# Side-chain replacements in a nanobody against a PAAR motif protein

The nanobody covered a patch of a Microbacterium PAAR motif protein made of two short strands and their neighbouring loops. The surface mixed valine, leucine and other nonpolar side chains with serines, threonines and glutamines.

Target sequence: MPGPVLTQASSVLCSHGGVATAVSPFPRVLVAGAPVVTLATQYAIAGCSLSTSSGPFDVSGQWVAGAVRVLAGGVPVAVATGSSLTVATGAPLIPGAVQPRVVAS

Starting nanobody: QLQLVESGGGLVQAGGSMRLSCAASGSIRNYNMGWHRQAPGKQRELVAAILNTLTYYDDSVKGRFTISRDNTKNTVYLQMNSLKVEDTAVYYCARKDAYYYDYPAYWGQGTQVTVSS

In silico complex, binder last:
Amino acid sequence: MPGPVLTQASSVLCSHGGVATAVSPFPRVLVAGAPVVTLATQYAIAGCSLSTSSGPFDVSGQWVAGAVRVLAGGVPVAVATGSSLTVATGAPLIPGAVQPRVVAS
Amino acid sequence: QLQLVESGGGLVQAGGSMRLSCAASGSIRNYNMGWHRQAPGKQRELVAAILNTLTYYDDSVKGRFTISRDNTKNTVYLQMNSLKVEDTAVYYCARKDAYYYDYPAYWGQGTQVTVSS
Repeated sequence: MPGPVLTQASSVLCSHGGVATAVSPFPRVLVAGAPVVTLATQYAIAGCSLSTSSGPFDVSGQWVAGAVRVLAGGVPVAVATGSSLTVATGAPLIPGAVQPRVVAS
Repeated sequence: QLQLVESGGGLVQAGGSMRLSCAASGSIRNYNMGWHRQAPGKQRELVAAILNTLTYYDDSVKGRFTISRDNTKNTVYLQMNSLKVEDTAVYYCARKDAYYYDYPAYWGQGTQVTVSS
């Protein structure tokens, strides 16, 4: 699963158009000037499920598989090509704009 | 193949409490685990879900139901308090492996919960 390392500055959406914000990135490792996201990082989602008015709306999610060789704080770093899940629907988080220079595997 | 076995259902009076258990034959860590229910004549609906420490509850059960997990026992729980007759349904445990597509969920066979007035 090689891919660009996700950071707190990376653009992330849920599959239903909500904006996902990393609320617990790893603060002691910076990539492109921003704290790196790990498999312990939780995302908060706002504005999910524009296509359904009754739910279930996704409000949180996290990466569950990422780099195998690169750790921050003992936890694998998340990469744009890694696996993610949301808690209500189980849909993936969708990375958009991510820094292109630091790639982890 | 993953097997999910629900237990703990039965008959309870309104206002009562009940705890459901879902034993998985494999790991539940880093998977979306959920409780769904199906009342007579209604479609199956998501009641609660858990991904590691993240939780979701349907508005109809929020504040009354609590989902939890024990990764060492591969078991998911649903603590149901202040039960109402409207909570009467077959409750199903599910593991969703969906990533980008409609992916088949693993489902248990269900446990009946009946709330009497």

All structures and binding changes described here were predicted by computation, not observed in experiments. Numbering runs sequentially along each chain and follows no antibody scheme. Target residues are always labelled as such, and all others belong to the binder.

At the start, CDR2 lay across both strands and reached the loops, while CDR1, CDR3 and framework residue L46 added further contacts. Each round modified the best design so far, called the reference, and was judged against it.

## Round 1: N32V

N32, in CDR1, hydrogen-bonded to the backbone of target T86 and V87. Replacing it with valine was predicted to stabilize the complex greatly, and this variant became the reference.

V32 packed against target L85. Elsewhere, Y56 gained contacts with target F57 and V59, while L46, N52 and L54 lost some packing. A nonpolar side chain probably suited this hydrophobic stretch well enough to outweigh the lost hydrogen bonds.

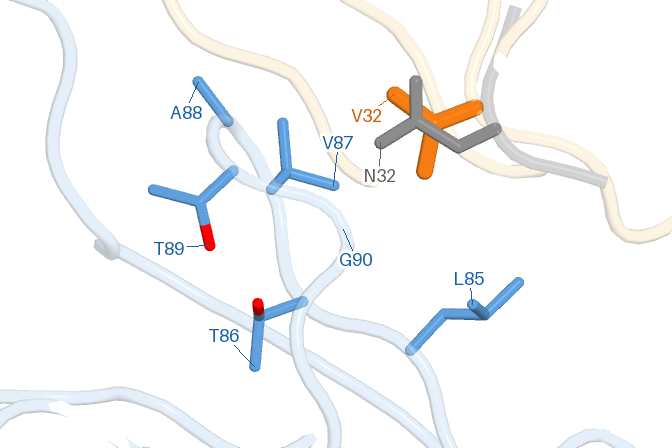
N32V beside target L85 to G90, with the old side chain gray, the new one orange and target residues blue. Each close-up shows one of several predicted models, with close polar atoms joined by dashes; the text goes by what most predictions agree on, which may be fewer bonds.

## Round 2: P104R

P104, in CDR3, had no consistent contact with the target. With P104R, the binder ranked below the reference in predicted binding, so proline stayed.

R104 made no lasting contact either, but Y101 lost its packing against target G90, A91 and P92. Proline may have helped shape the loop, although the contacts did not establish a cause.

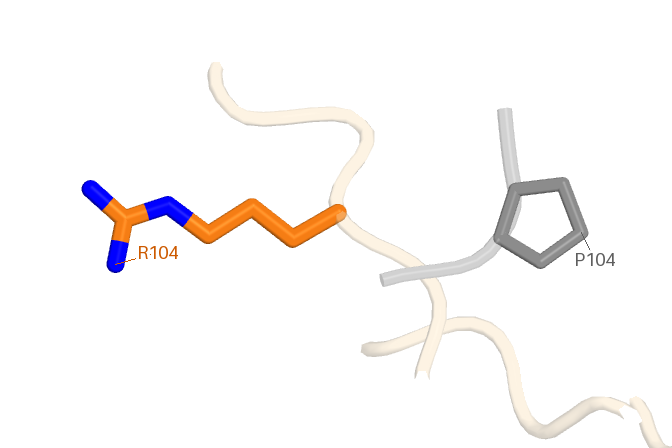
P104R, with the old binder superimposed on the new pose and no target residue near enough to draw.

## Round 3: Y56D/K96L

Y56, in CDR2, rested against target P56, F57, V59 and A88. K96, in CDR3, lay against target T89 and hydrogen-bonded to its backbone. Once both were replaced, the nanobody became a much weaker binder in the model, and the pair was dropped.

D56 reached only target V59, and L96 touched target T89 without the hydrogen bond. New contacts from A49, N52 and D102 did not compensate. A charge in a nonpolar patch and a lost hydrogen bond were both plausible costs.

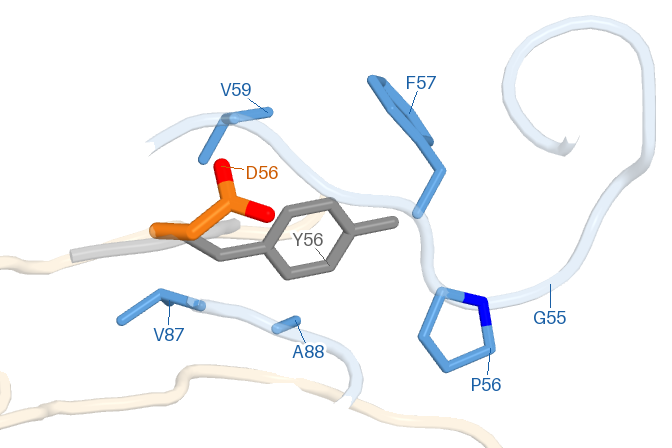
Y56D near target P56, F57, V59 and A88.

## Round 4: L51R/L54I

In CDR2, L51 packed against target L85 and V87, and L54 against target Q42, S60, G61 and Q62. Predicted affinity fell sharply after L51R/L54I, and both leucines were kept.

The variant could not be placed reliably on the target. Arginine may have brought charge onto a hydrophobic surface, or isoleucine may have fitted poorly because it branches nearer the backbone.

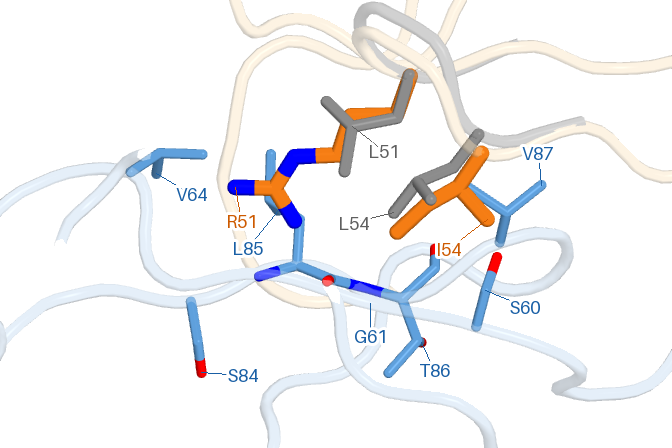
L51R/L54I overlaid on the earlier pose, near target S60, G61, L85 and V87.

## Round 5: L54Y/T55Q

This round changed L54, which lay against target Q42 and S60 to Q62, and its neighbour T55, which only grazed target V59, S60 and V87. What followed was a severe impairment of computed binding, and the reference stood.

No dependable binding geometry emerged. Tyrosine may have been too bulky so close to the target strand, but its effect could not be separated from that of glutamine.

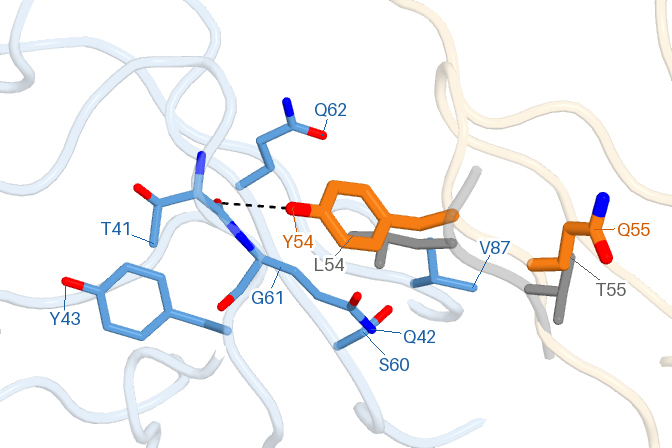
L54Y/T55Q beside target Q42, S60, G61, Q62 and V87.

## Round 6: V32L/K96Y

V32 touched target L85, and K96 held the backbone of target T89. With leucine and tyrosine in their respective places, binding was expected to weaken greatly, so the pair was set aside.

The bound arrangement was uncertain. A rigid aromatic ring would struggle to mimic lysine's flexible reach to a backbone oxygen, though this round alone could not assign the loss to either replacement.

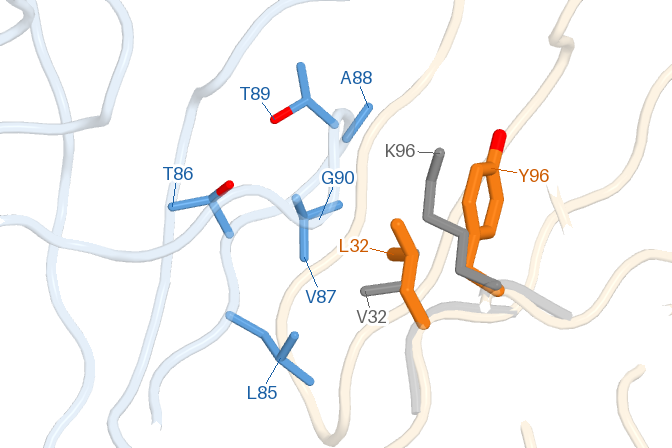
V32L/K96Y overlaid on the earlier pose, along target L85 to G90.

## Round 7: Y99S

Y99, in CDR3, made no persistent target contact in the reference. Replacing it with serine left the predicted stability of the complex about unchanged, and the reference was retained.

S99 also stayed clear of the target, suggesting that the ring contributed little. Y101 lost the same contacts as in round 2, so their loss alone probably did not explain the cost of P104R.

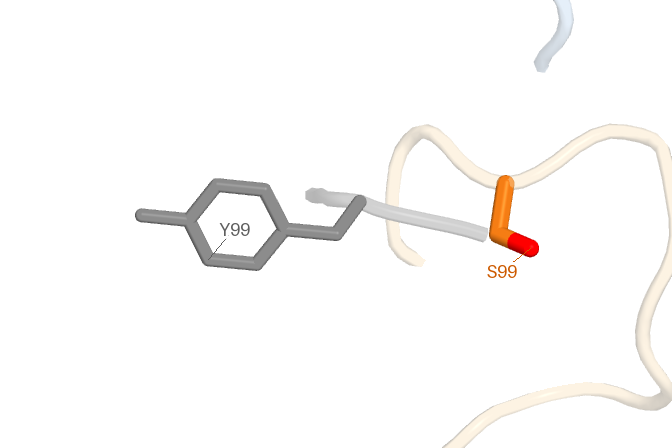
Y99S, with the old binder superimposed on the new pose and no target residue within drawing range.

## Round 8: N52I

N52, in CDR2, formed a hydrogen bond with target Q62. With N52I, the modelled binder ranked below the reference and was not kept.

I52 still touched target Q62, but its side chain could not hydrogen-bond. Nonpolar contact seemed a poor substitute for a polar partner to the glutamine's amide.

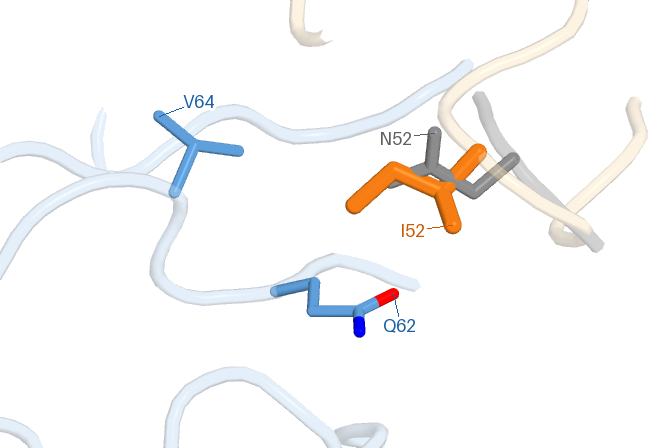
N52I beside target Q62 and V64.

## Round 9: K96Y/D102N

Both replacements lay in CDR3, where K96 bonded to the backbone of target T89 and D102 had no regular target partner. Once they were introduced, the nanobody was predicted to bind far more weakly, and neither was carried forward.

The model found no trustworthy pose. Every variant lacking K96 had fared badly, which pointed to its hydrogen bond, although each had also carried a second replacement.

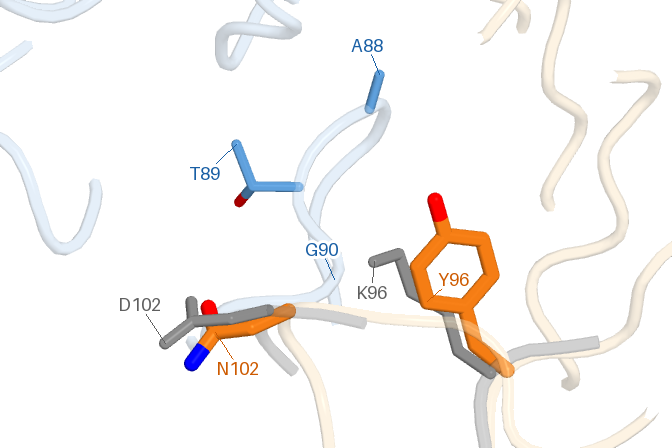
K96Y/D102N near target A88, T89 and G90.

## Round 10: L51W

L51 sat against target L85 and V87. Computed affinity decreased steeply with tryptophan there, and leucine stayed.

The variant's position was too uncertain for contacts to be read. Since tryptophan is also largely nonpolar, the likely problem was size and shape: a broad double ring may not fit where leucine met two aliphatic side chains.

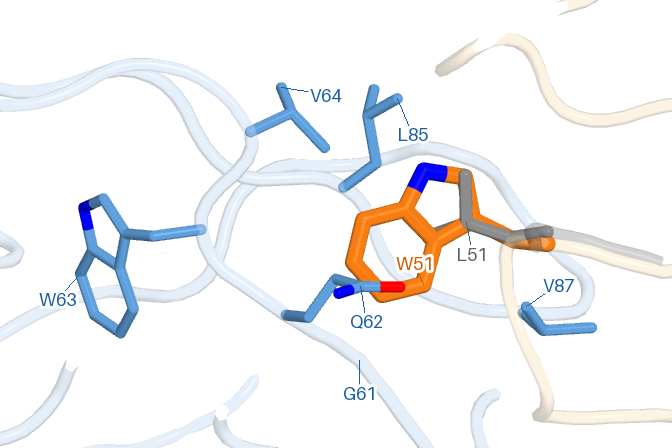
L51W overlaid on the earlier pose, near target Q62, V64, L85 and V87.

## Round 11: Y56A

Y56, which spanned target P56, F57, V59 and A88, was cut back to alanine. The predicted result was impaired binding, and tyrosine was retained.

A56 only brushed target V59 and V87. A49 gained contact with target A88, while Y101 lost target P92. Losing the ring's broad packing surface was the simplest explanation.

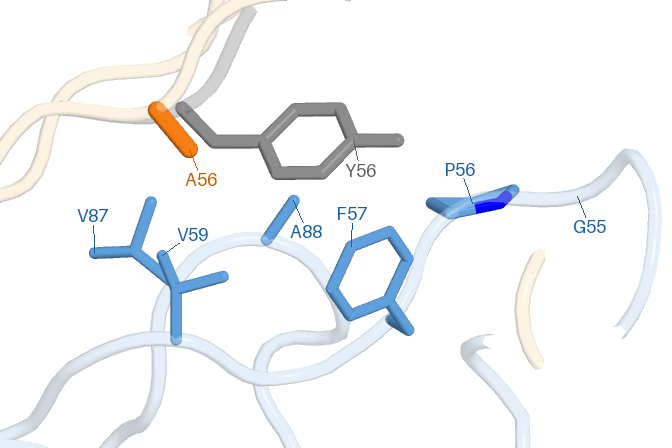
Y56A near target P56, F57, V59, V87 and A88.

## Round 12: N30V/A49V

N30, in CDR1, rested on target V64, and A49, in CDR2, lightly touched target V87 and A88. With valine at both positions, binding was expected to weaken substantially, and the pair was rejected.

No reliable complex was obtained. Valine might have crowded the interface at position 49 or altered the CDR1 backbone at position 30.

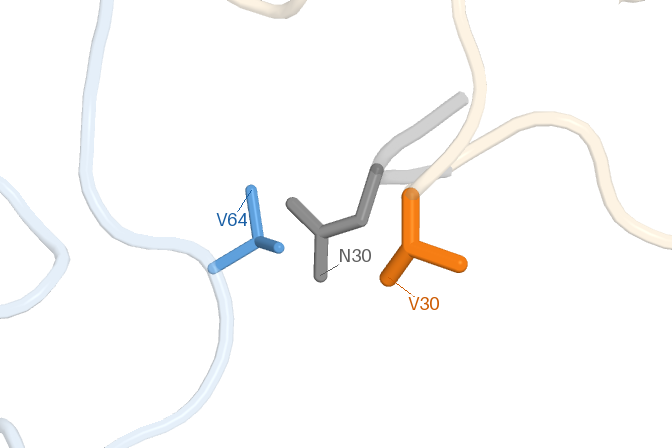
N30V overlaid on the earlier pose, beside target V64.

## Round 13: Y56L

Leucine replaced Y56, the ring covering target P56, F57, V59 and A88. This strongly destabilized the modelled complex, and the reference remained.

L56 packed against target V59, V87 and A88 but missed target P56 and F57. L54 gained target V87, while K96 lost its hydrogen bond to target T89. That indirect loss might explain why leucine fared worse than the smaller alanine.

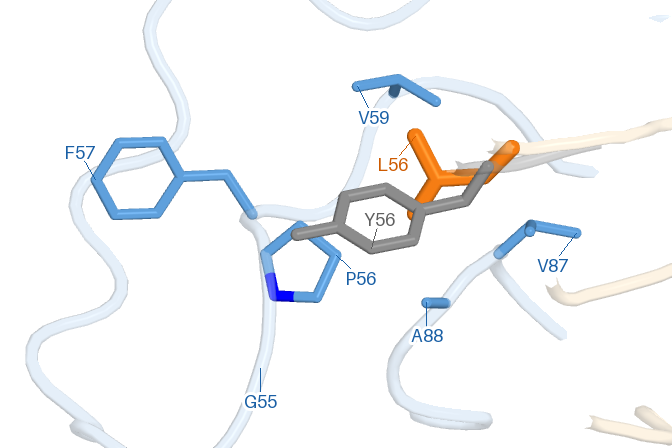
Y56L among target P56, F57, V59, V87 and A88.

## Round 14: N52L

N52, the hydrogen-bond partner of target Q62, was changed to leucine. The variant ranked far below the reference in predicted binding and was discarded.

L52 merely packed against the glutamine, while Y56 gained target V87 and Y101 lost target G90. As with isoleucine, the missing hydrogen bond was the likely cost. The contacts did not clearly explain the larger penalty.

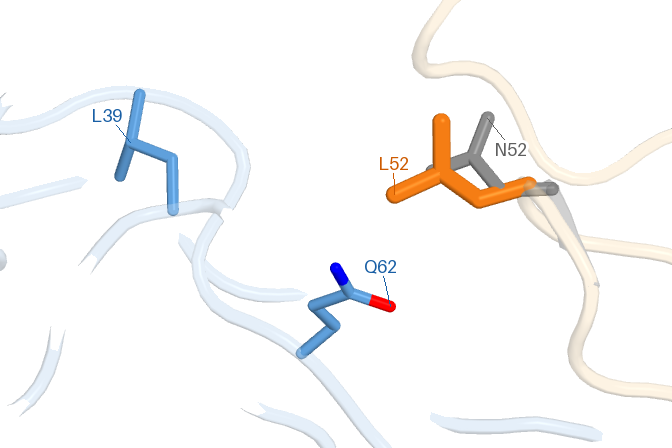
N52L beside target L39 and Q62.

## Round 15: N30L

N30 lay against target V64. Once leucine took its place, the nanobody became a much weaker binder by prediction, so asparagine stayed.

L30 still touched target V64, and Y101 lost target G90, changes that hardly explained so large an effect. Asparagine may have supported the conformation of CDR1, which would also fit round 12.

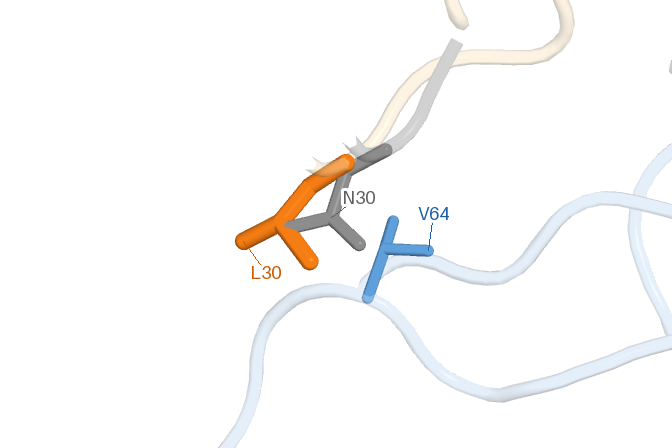
N30L beside target V64.

## Round 16: L54F

L54 fitted against target Q42, S60, G61 and Q62. Following L54F, predicted affinity dropped far below that of the reference, which was kept.

The model could not settle on a pose. As in round 5, an aromatic ring occupied position 54, this time with no accompanying replacement. The site probably lacked room for it.

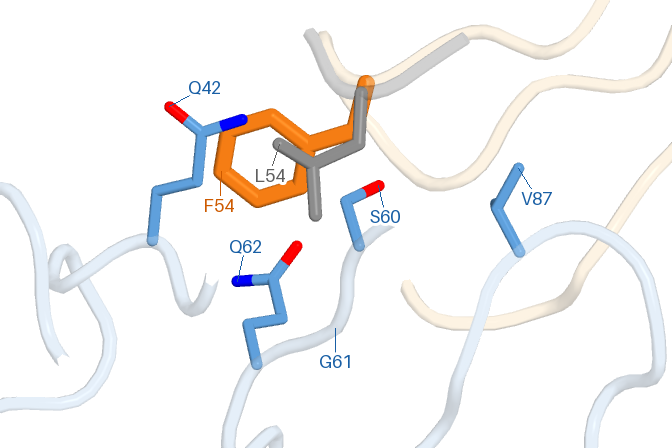
L54F near target Q42, S60, G61, Q62 and V87.

## Round 17: V32L/Y56L

Leucine replaced both V32, which touched target L85, and Y56, which covered target P56, F57, V59 and A88. What followed was an impairment of modelled binding, and the pair was not adopted.

L32 and L54 both reached target V87, L56 made the same contacts as in round 13, and Y101 lost target G90. The penalty was smaller than for Y56L alone, suggesting that V32L helped in this background.

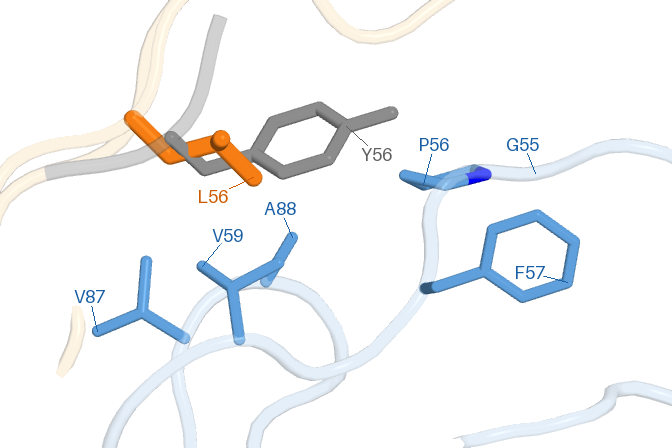
Y56L in the double variant, near target P56, F57, V59, V87 and A88.

## Round 18: V32L/T53Q

V32 packed against target L85, and T53, in CDR2, hydrogen-bonded to target Q42. With V32L/T53Q, binding was predicted to improve, and this variant became the reference.

L32 packed against target V87, and Q53 preserved the bond to target Q42. L54 also gained target V87, while Y101 lost target G90 and A91. Fuller packing around that valine or glutamine's longer reach could have helped, but neither replacement was tested alone.

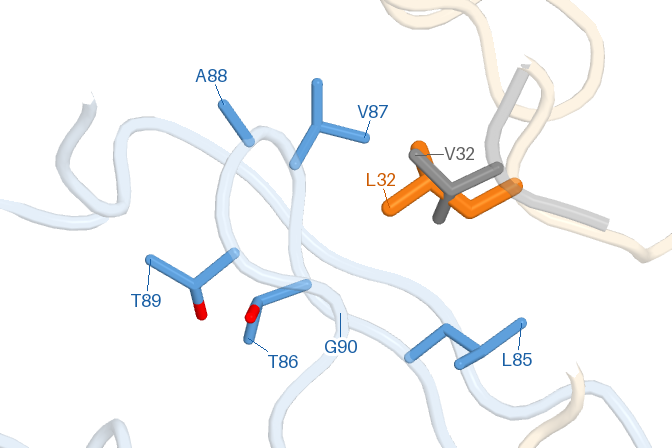
V32L beside target L85 to G90.

## The final design

The round 18 variant was the best overall, with far better predicted binding than the start and a confidently modelled interface. It differed from the starting nanobody by N32L/T53Q.

Final nanobody: QLQLVESGGGLVQAGGSMRLSCAASGSIRNYLMGWHRQAPGKQRELVAAILNQLTYYDDSVKGRFTISRDNTKNTVYLQMNSLKVEDTAVYYCARKDAYYYDYPAYWGQGTQVTVSS

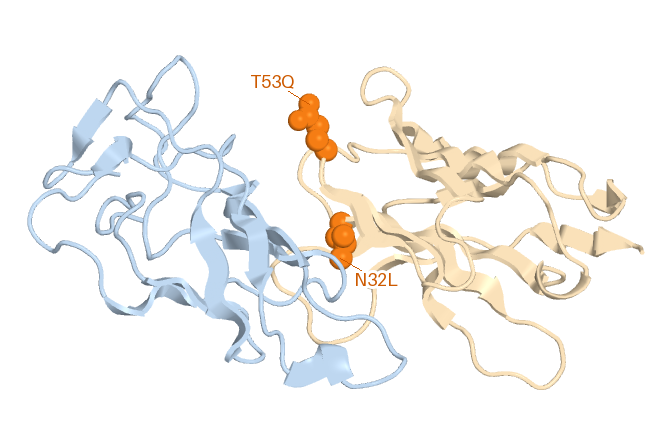
The final complex, with the target pale blue, the binder pale orange and the side chains changed by N32L/T53Q as orange spheres.

## What this target wants from a binder

The predictions favored an aliphatic centre over target L85 and V87, supplied by valine or leucine at position 32 and leucine at 51. Beside it, they favored leucine at 54, against target Q42, S60 and G61, and tyrosine at 56, broad enough to span target P56, F57, V59 and A88.

Around this packing, the preferred designs kept polar partners: N52 for target Q62, glutamine or threonine at 53 for target Q42, and K96 for the backbone of target T89, though the evidence for lysine came only from paired replacements. Asparagine was also favored at 30, even though it faced a valine.

The predictions argued against aromatic rings at 51 or 54, aliphatic replacements at 30 or 52, removal of the ring at 56, and arginine in place of P104. Added hydrophobicity was favored only where the side chain's shape also appeared to fit.